Minibinder variants against a Bacteroidota deaminase-reductase domain protein

The starting design is a 76-residue minibinder that lays a five-stranded sheet against its target, a bacterial bifunctional deaminase-reductase C-terminal domain-containing protein from Bacteroidota. All structures and binding outcomes here come from a structure prediction model, and none was measured in an experiment.

Target sequence: MKTILIFVSTLDGKVTKWGNPHVKLWSSHQDQDYYKNVWNESRLIVMGSTTFNAETFNPSTHHQLIVMTRQPDTYKGLQVPNQIEFTNESPAEIFTRFNNKGYEQMLVVGGPHIATSFLKEQLIDELWLTLEPKIFGTGGNFVTDVNLDINLHLIHCEKVNEQGTLITKYTVLKNKIKL

Starting design: MKELEKFFRQHGAEVYVDKNGNFFVYYKNKFIRVIGVAGKISFVVFIDDINSDDPEEVKLQSKEEVKEKFLELISR

Predicted starting complex, target first:
Amino acid sequence: MKTILIFVSTLDGKVTKWGNPHVKLWSSHQDQDYYKNVWNESRLIVMGSTTFNAETFNPSTHHQLIVMTRQPDTYKGLQVPNQIEFTNESPAEIFTRFNNKGYEQMLVVGGPHIATSFLKEQLIDELWLTLEPKIFGTGGNFVTDVNLDINLHLIHCEKVNEQGTLITKYTVLKNKIKL
Amino acid sequence: MKELEKFFRQHGAEVYVDKNGNFFVYYKNKFIRVIGVAGKISFVVFIDDINSDDPEEVKLQSKEEVKEKFLELISR
Repeated sequence: MKTILIFVSTLDGKVTKWGNPHVKLWSSHQDQDYYKNVWNESRLIVMGSTTFNAETFNPSTHHQLIVMTRQPDTYKGLQVPNQIEFTNESPAEIFTRFNNKGYEQMLVVGGPHIATSFLKEQLIDELWLTLEPKIFGTGGNFVTDVNLDINLHLIHCEKVNEQGTLITKYTVLKNKIKL
Repeated sequence: MKELEKFFRQHGAEVYVDKNGNFFVYYKNKFIRVIGVAGKISFVVFIDDINSDDPEEVKLQSKEEVKEKFLELISR
């Protein structure tokens, strides 16, 4: 199963504008259309509970949302079989479960804790990163403040507007297990 | 709920309403969302620092409990 991490960030790696979680307030129209198409083509989408709670996600028969939370029982009343699930499983447990169900692709949409956890477990095959030509200086980072040493190989780069929004795709290079 | 919305705004919070009538509460870098199930308040999600990506889910079932939790959050 191919696992894709997708983000939009500023040039300085910020995914929130000074604590505002609403990316659509500052991301380009071209990124928003791109992201909508990726979302509509995805059958399996994984997110953190901060991302889930930052907007309203409706049940859909076209895909399954997996919301990672420390308290899945709290969300029981929002669960919809095969459409919205809440879990405290690890990235590896989620990957194994859906790979065994025959899913071909998993889209990981964040936030930073979820992204970092998948990256640390070496479960991300590709990074799809939109870079907006902006600098916020402060805000949320797209990974948490932990030591990461992950090499990338560029496989796609497209400038999609005059301001210089870049849609990029990278292969995430896997490191040998160190002991 | 109009009562909770007025309460949050009176305490200097920004309230954002989406196209479906859901509202989201922001106070500085703090975030609160009230989750209803079957027409009743079921729990509250709050984040002391939205940039930390560290939500807390708290079982609260009354407007009074939600107001108290909000006042605690903004006093931190």

On strand 3, binder R33 hydrogen-bonds to the backbone of target N53 and E55. Around it, binder F31 rests on target N53, and binder F24 covers target A54 and E55. Binder Y16 and Y26 meet the target loop carrying H22, while binder I35 and V37 lie against target L78 and G77. Further polar links join binder D18 and N22 to target T56, binder E57 to target T69 and Y75, and binder D54 to target R70. Substitutions always refer to the binder.

Design 1. F31Y with R33Y is predicted to diminish binding sharply relative to the start. Both strand 3 positions previously touched target N53, and the variant has no reliable placement. Tyrosine probably cannot reproduce arginine's hydrogen bonds to the target backbone, though either substitution could contribute.

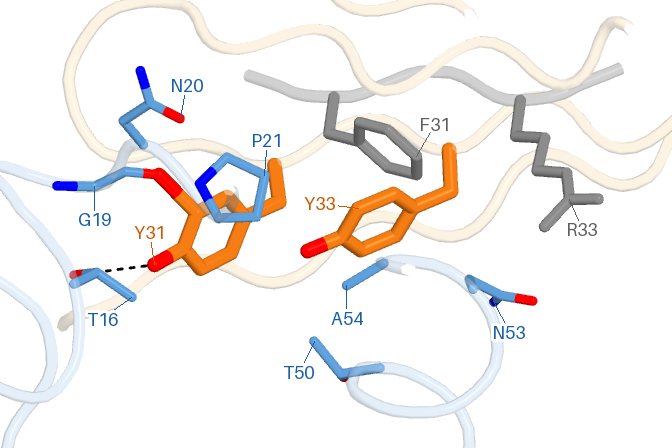
R33Y and F31Y near target P21, T50, N53 and A54, with old side chains gray, new ones orange and target residues blue. Each close-up shows one of several predicted models, with close polar atoms joined by dashes; the text counts only contacts that most of the models share.

Design 2. N20R and R33H together are predicted to diminish binding greatly. Binder N20, in a loop, only grazed target T56 and N58, so shortening the well-connected R33 is the likelier cause. The model cannot place this binder with confidence, leaving its new contacts unknown.

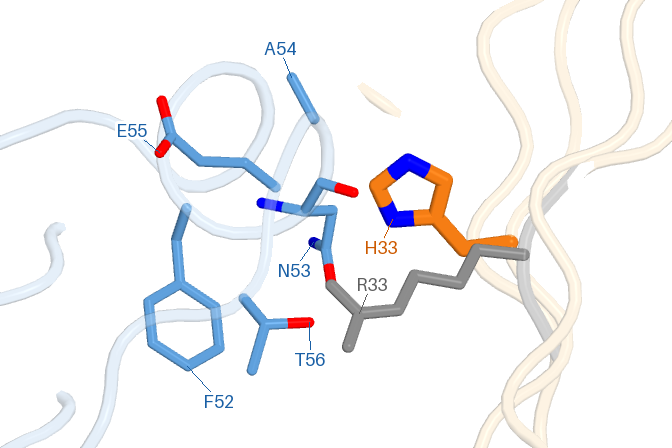
R33H beside target F52 through T56, with the variant laid onto the earlier pose.

Design 3. The loop substitutions N51T and D54A are predicted to diminish binding. Binder N51 had no stable partner, whereas D54 formed a salt bridge with target R70. Alanine cannot supply that charge, which may explain the decline, but the variant's position is uncertain.

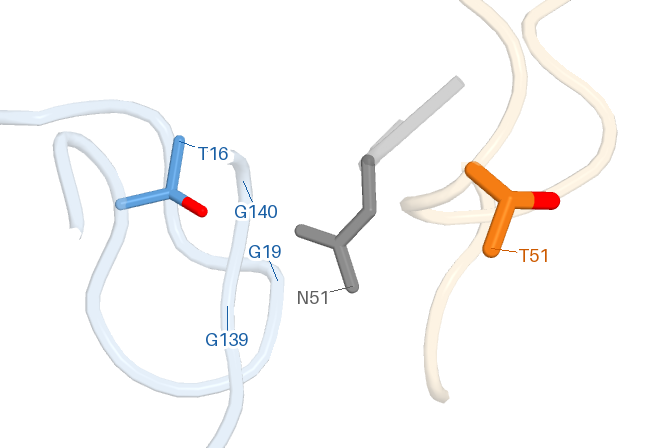
N51T overlaid on the earlier pose, near target T16, G19, G139 and G140.

Design 4. Y16E with K59L is predicted to boost binding. On strand 1, glutamate gives up most of tyrosine's contact with target H22. On strand 5, leucine settles against target T74, which lysine hardly reached, plausibly suiting the threonine's methyl group. Elsewhere, binder K19 meets target T56, binder V44 meets target N53, and binder S42 hydrogen-bonds to the backbone of target T74. Neither substitution can be credited alone, and both enter the working design.

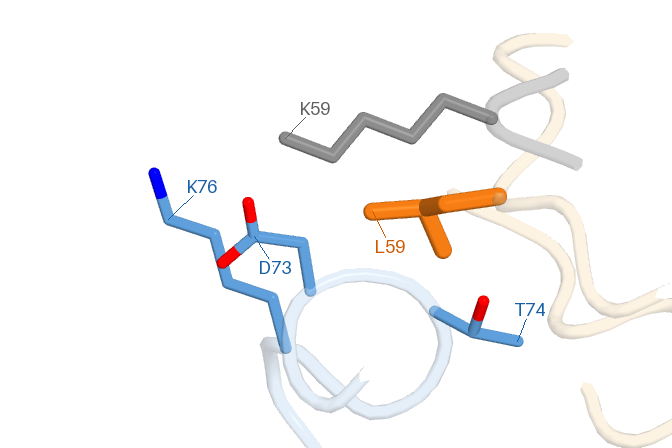
K59L near target D73, T74 and K76, with the old binder laid onto the new pose.

Design 5. On its own, D48K is predicted to boost binding strongly. The strand 4 aspartate had no lasting contact, and lysine only brushes target T50, too little to explain the gain directly. The charge reversal may help the sheet seat differently: binder F24, V44 and F46 gain contacts with target H22, L78 and S49, respectively. Binder S42 loses its hydrogen bond, V44 leaves target N53, and a salt bridge from binder D53 to target R70 disappears. The working design takes up D48K.

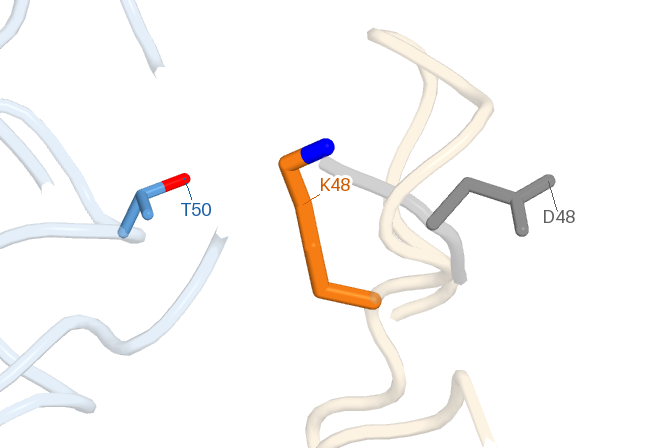
D48K beside target T50, with the old binder superposed on the new pose.

Design 6. I50W plus V58S is predicted to leave binding about the same. Binder I50 touched target G19 from a loop, and tryptophan adds a hydrogen bond to that residue's backbone and reaches target P21. Position 58 skims target T74 either way. Binder R33 loses its bond to the backbone of target E55, perhaps offsetting the gains. Neither substitution is kept.

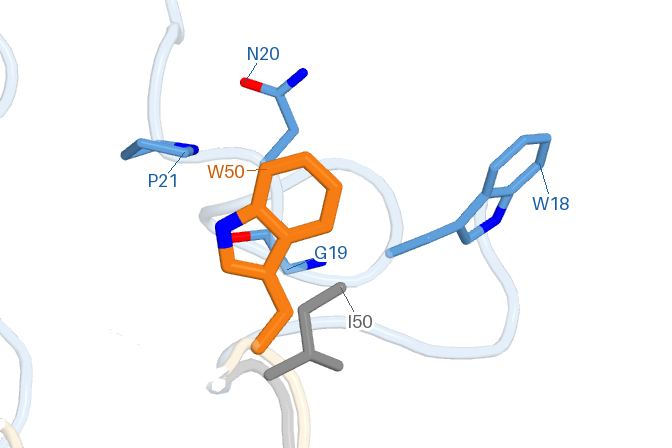
I50W beside target W18, G19, N20 and P21.

Design 7. Combining A38P and L73V is predicted to boost binding. The loop proline lightly touches target G77 and L78, where alanine made no regular contact, and position 73 in helix 2 stays off the interface. Binder E16 gains a salt bridge with target K24, and binder Y26 moves its hydrogen bond from target H22 to K24. Proline may stiffen the loop and favor this seating, although its effect is not separated from that of L73V. Both join the working design.

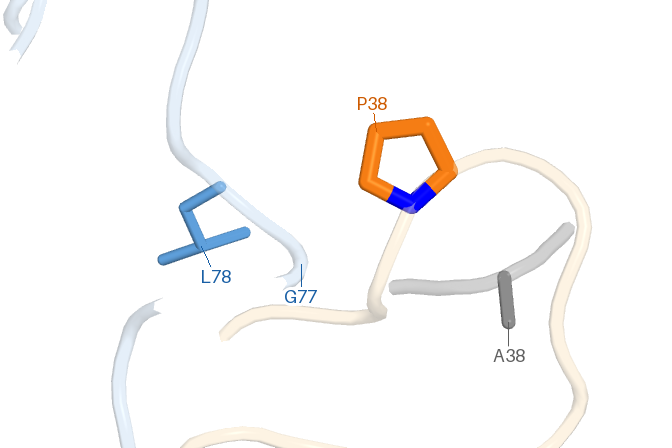
A38P near target G77 and L78, with the old binder laid onto the new pose.

Design 8. F31Q with R33K is predicted to diminish binding severely. Binder F31 covered target P21, N53 and A54, while R33 hydrogen-bonded to target N53, E55 and T56. No dependable arrangement emerges. Removing both the aromatic ring and arginine's branched hydrogen-bonding group probably undermines the center of the interface.

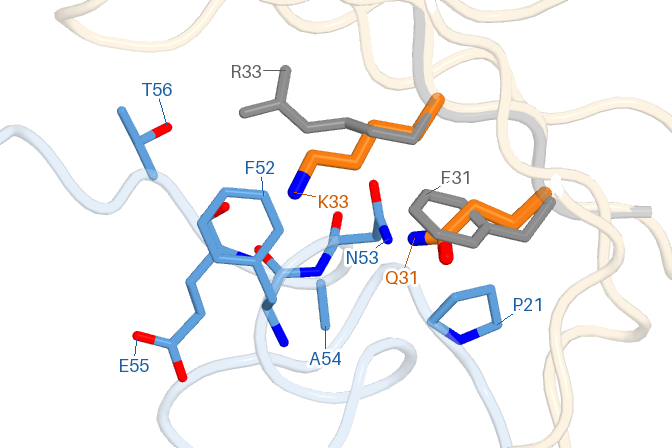
R33K and F31Q overlaid on the earlier pose, near target P21 and F52 through T56.

Design 9. The single substitution V44Y is predicted to diminish binding greatly. On strand 4, valine nestled against target T74, Y75 and L78. Tyrosine retains those partners and adds hydrogen bonds to target N53 and Y75, but binder Y26 and R33 lose their bonds to target K24 and E55. The larger ring appears to disturb the surrounding fit at a cost its own bonds cannot repay.

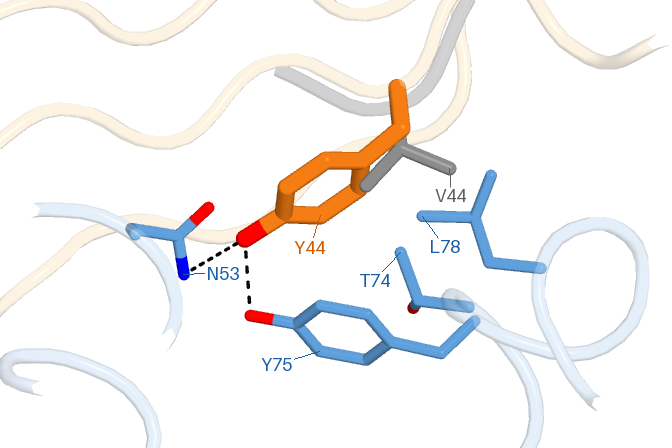
V44Y among target N53, T74, Y75 and L78.

Design 10. K19N and F24S are predicted to diminish binding. Binder K19 leaned on target T56, and F24 on strand 2 covered target A54 and E55. Neither shorter replacement holds a contact, and binder R33 loses its bond to the backbone of target N53. This suggests that nearby packing supports the arginine.

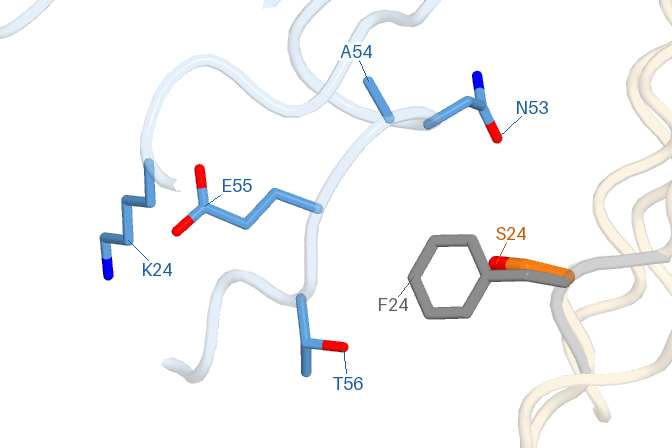
F24S near target K24 and N53 through T56.

Design 11. Pairing K19E with I35R is predicted to diminish binding sharply. The original residues lay against target T56 and L78, respectively, and the variant cannot be placed reliably. A charged arginine seems a poor partner for the nonpolar leucine, though reversing the charge at binder position 19 may also matter.

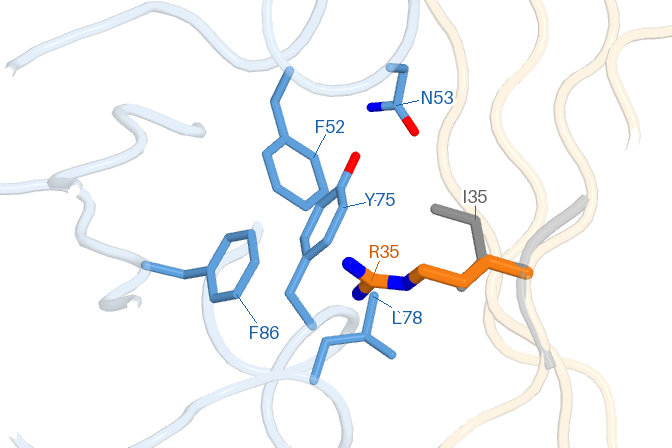
I35R overlaid on the earlier pose, near target F52, N53, Y75, L78 and F86.

Design 12. F31M with F46W is predicted to diminish binding by a wide margin. Methionine only grazes target P21, giving up phenylalanine's broad coverage. Tryptophan on strand 4 still meets target T50 and N53, but binder Y26 slips off target P21 and H22, and binder E16 loses its salt bridge. Either the missing ring at 31 or the added bulk at 46 could be responsible.

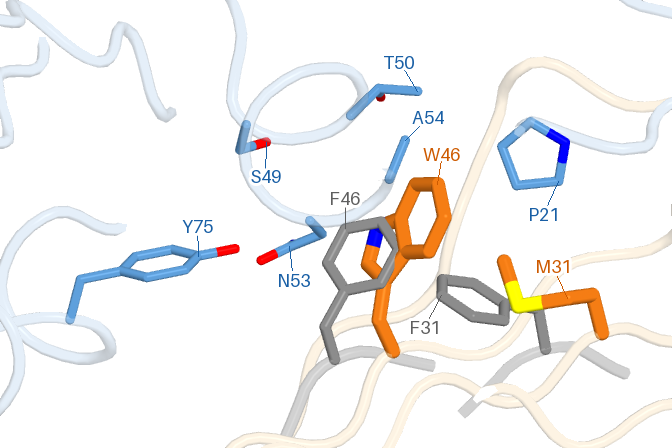
F46W and F31M near target P21, S49, T50, N53, A54 and Y75.

Design 13. F46T alone is predicted to diminish binding severely. Phenylalanine lay across target T50 and N53, and with threonine the model finds no convincing placement. The small, branched side chain probably cannot span that surface, so even polar target residues seem to benefit from a ring's cover.

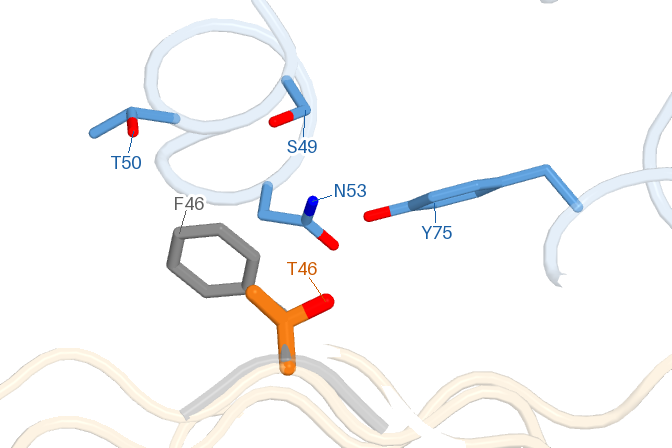
F46T overlaid on the earlier pose, near target S49, T50, N53 and Y75.

Design 14. Together, Y26I and F46H are predicted to diminish binding greatly. Histidine preserves the contacts with target T50 and N53. Isoleucine on strand 2, however, loses tyrosine's packing against target P21 and H22 and its hydrogen bond to K24, and the binder E16 salt bridge also goes. Release of that target loop is a likely cause, though the more polar histidine may share the blame.

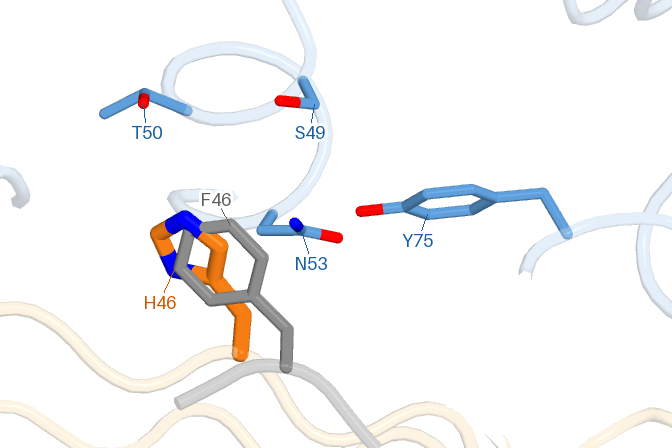
F46H beside target S49, T50, N53 and Y75.

Design 15. R33K with V37S is predicted to diminish binding. Lysine keeps the backbone bonds to target N53 and E55 but lacks the bond to T56, while serine lets go of target G77. Both links to target K24 also disappear. Lysine thus looks like a partial substitute for arginine, hinting that F31Q contributed to the larger decline in design 8.

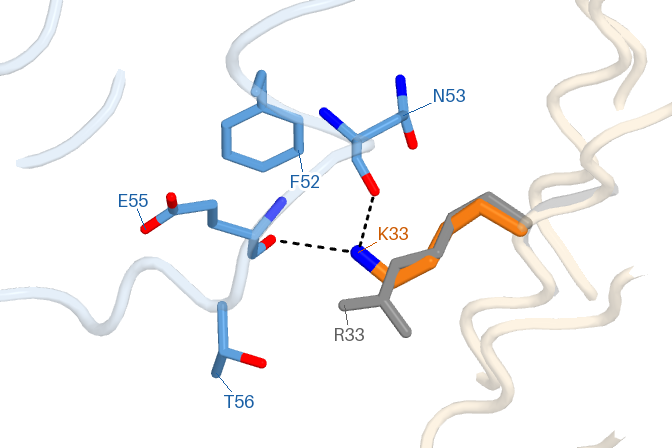
R33K beside target F52, N53, E55 and T56.

Design 16. Y26N and R33H are predicted to diminish binding. Asparagine holds none of tyrosine's contacts with target P21, H22 and K24. Histidine still hydrogen-bonds to target N53 but no longer to E55 or T56. Both replacements appear too short to do the original jobs.

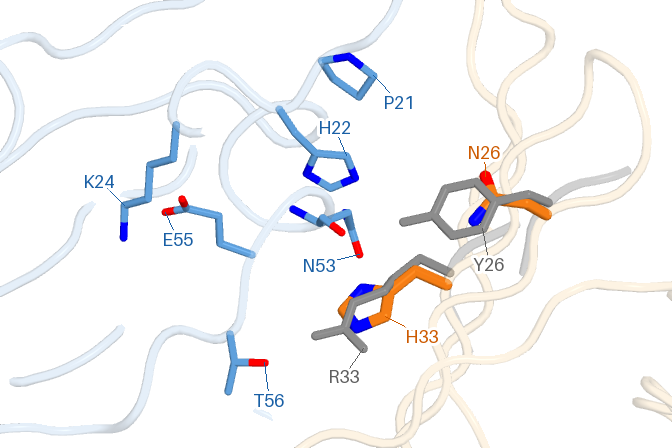
R33H and Y26N near target P21, H22, K24, N53, E55 and T56.

The best overall is design 7, which carries Y16E, A38P, D48K, K59L and L73V. Its interface is modelled with confidence, and it is predicted to bind far better than the start.

Final design: MKELEKFFRQHGAEVEVDKNGNFFVYYKNKFIRVIGVPGKISFVVFIKDINSDDPEEVLLQSKEEVKEKFLEVISR

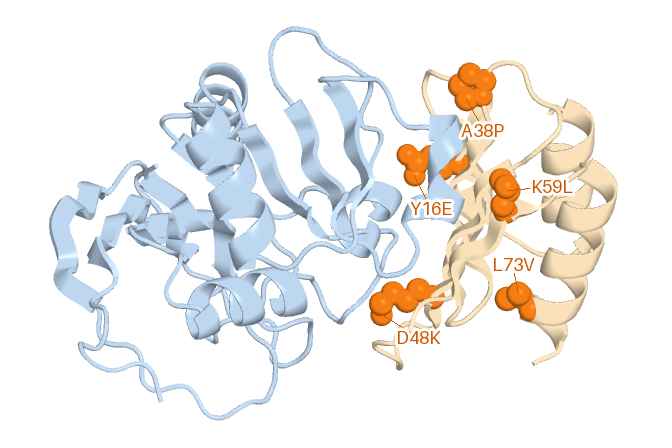
The final complex, with the target pale blue, the binder pale orange and side chains that differ from the start as orange spheres.

The predictions favor a binder that hydrogen-bonds to the exposed backbone of target N53 and E55 through arginine at position 33, with aromatic rings around it. Binder F24 covers target A54 and E55, F31 covers target P21, N53 and A54, and F46 covers target T50 and N53. Of these binder residues, only F46 is tested alone. Binder Y26 and an acidic residue at 16 hold target K24, while compact nonpolar side chains at 35, 37 and 44 suit the target patch from T74 to L78. At binder position 48, lysine is strongly preferred to aspartate. The hydrogen bonds from binder D18 and E57 are present in both the starting and final designs, but their importance is untested.

The predictions argue against shrinking the central rings, replacing R33 or crowding position 44, and more tentatively against putting a charge at 35 or removing the one at 54. They favor added contacts when the central hydrogen bonds and the packing around them stay intact.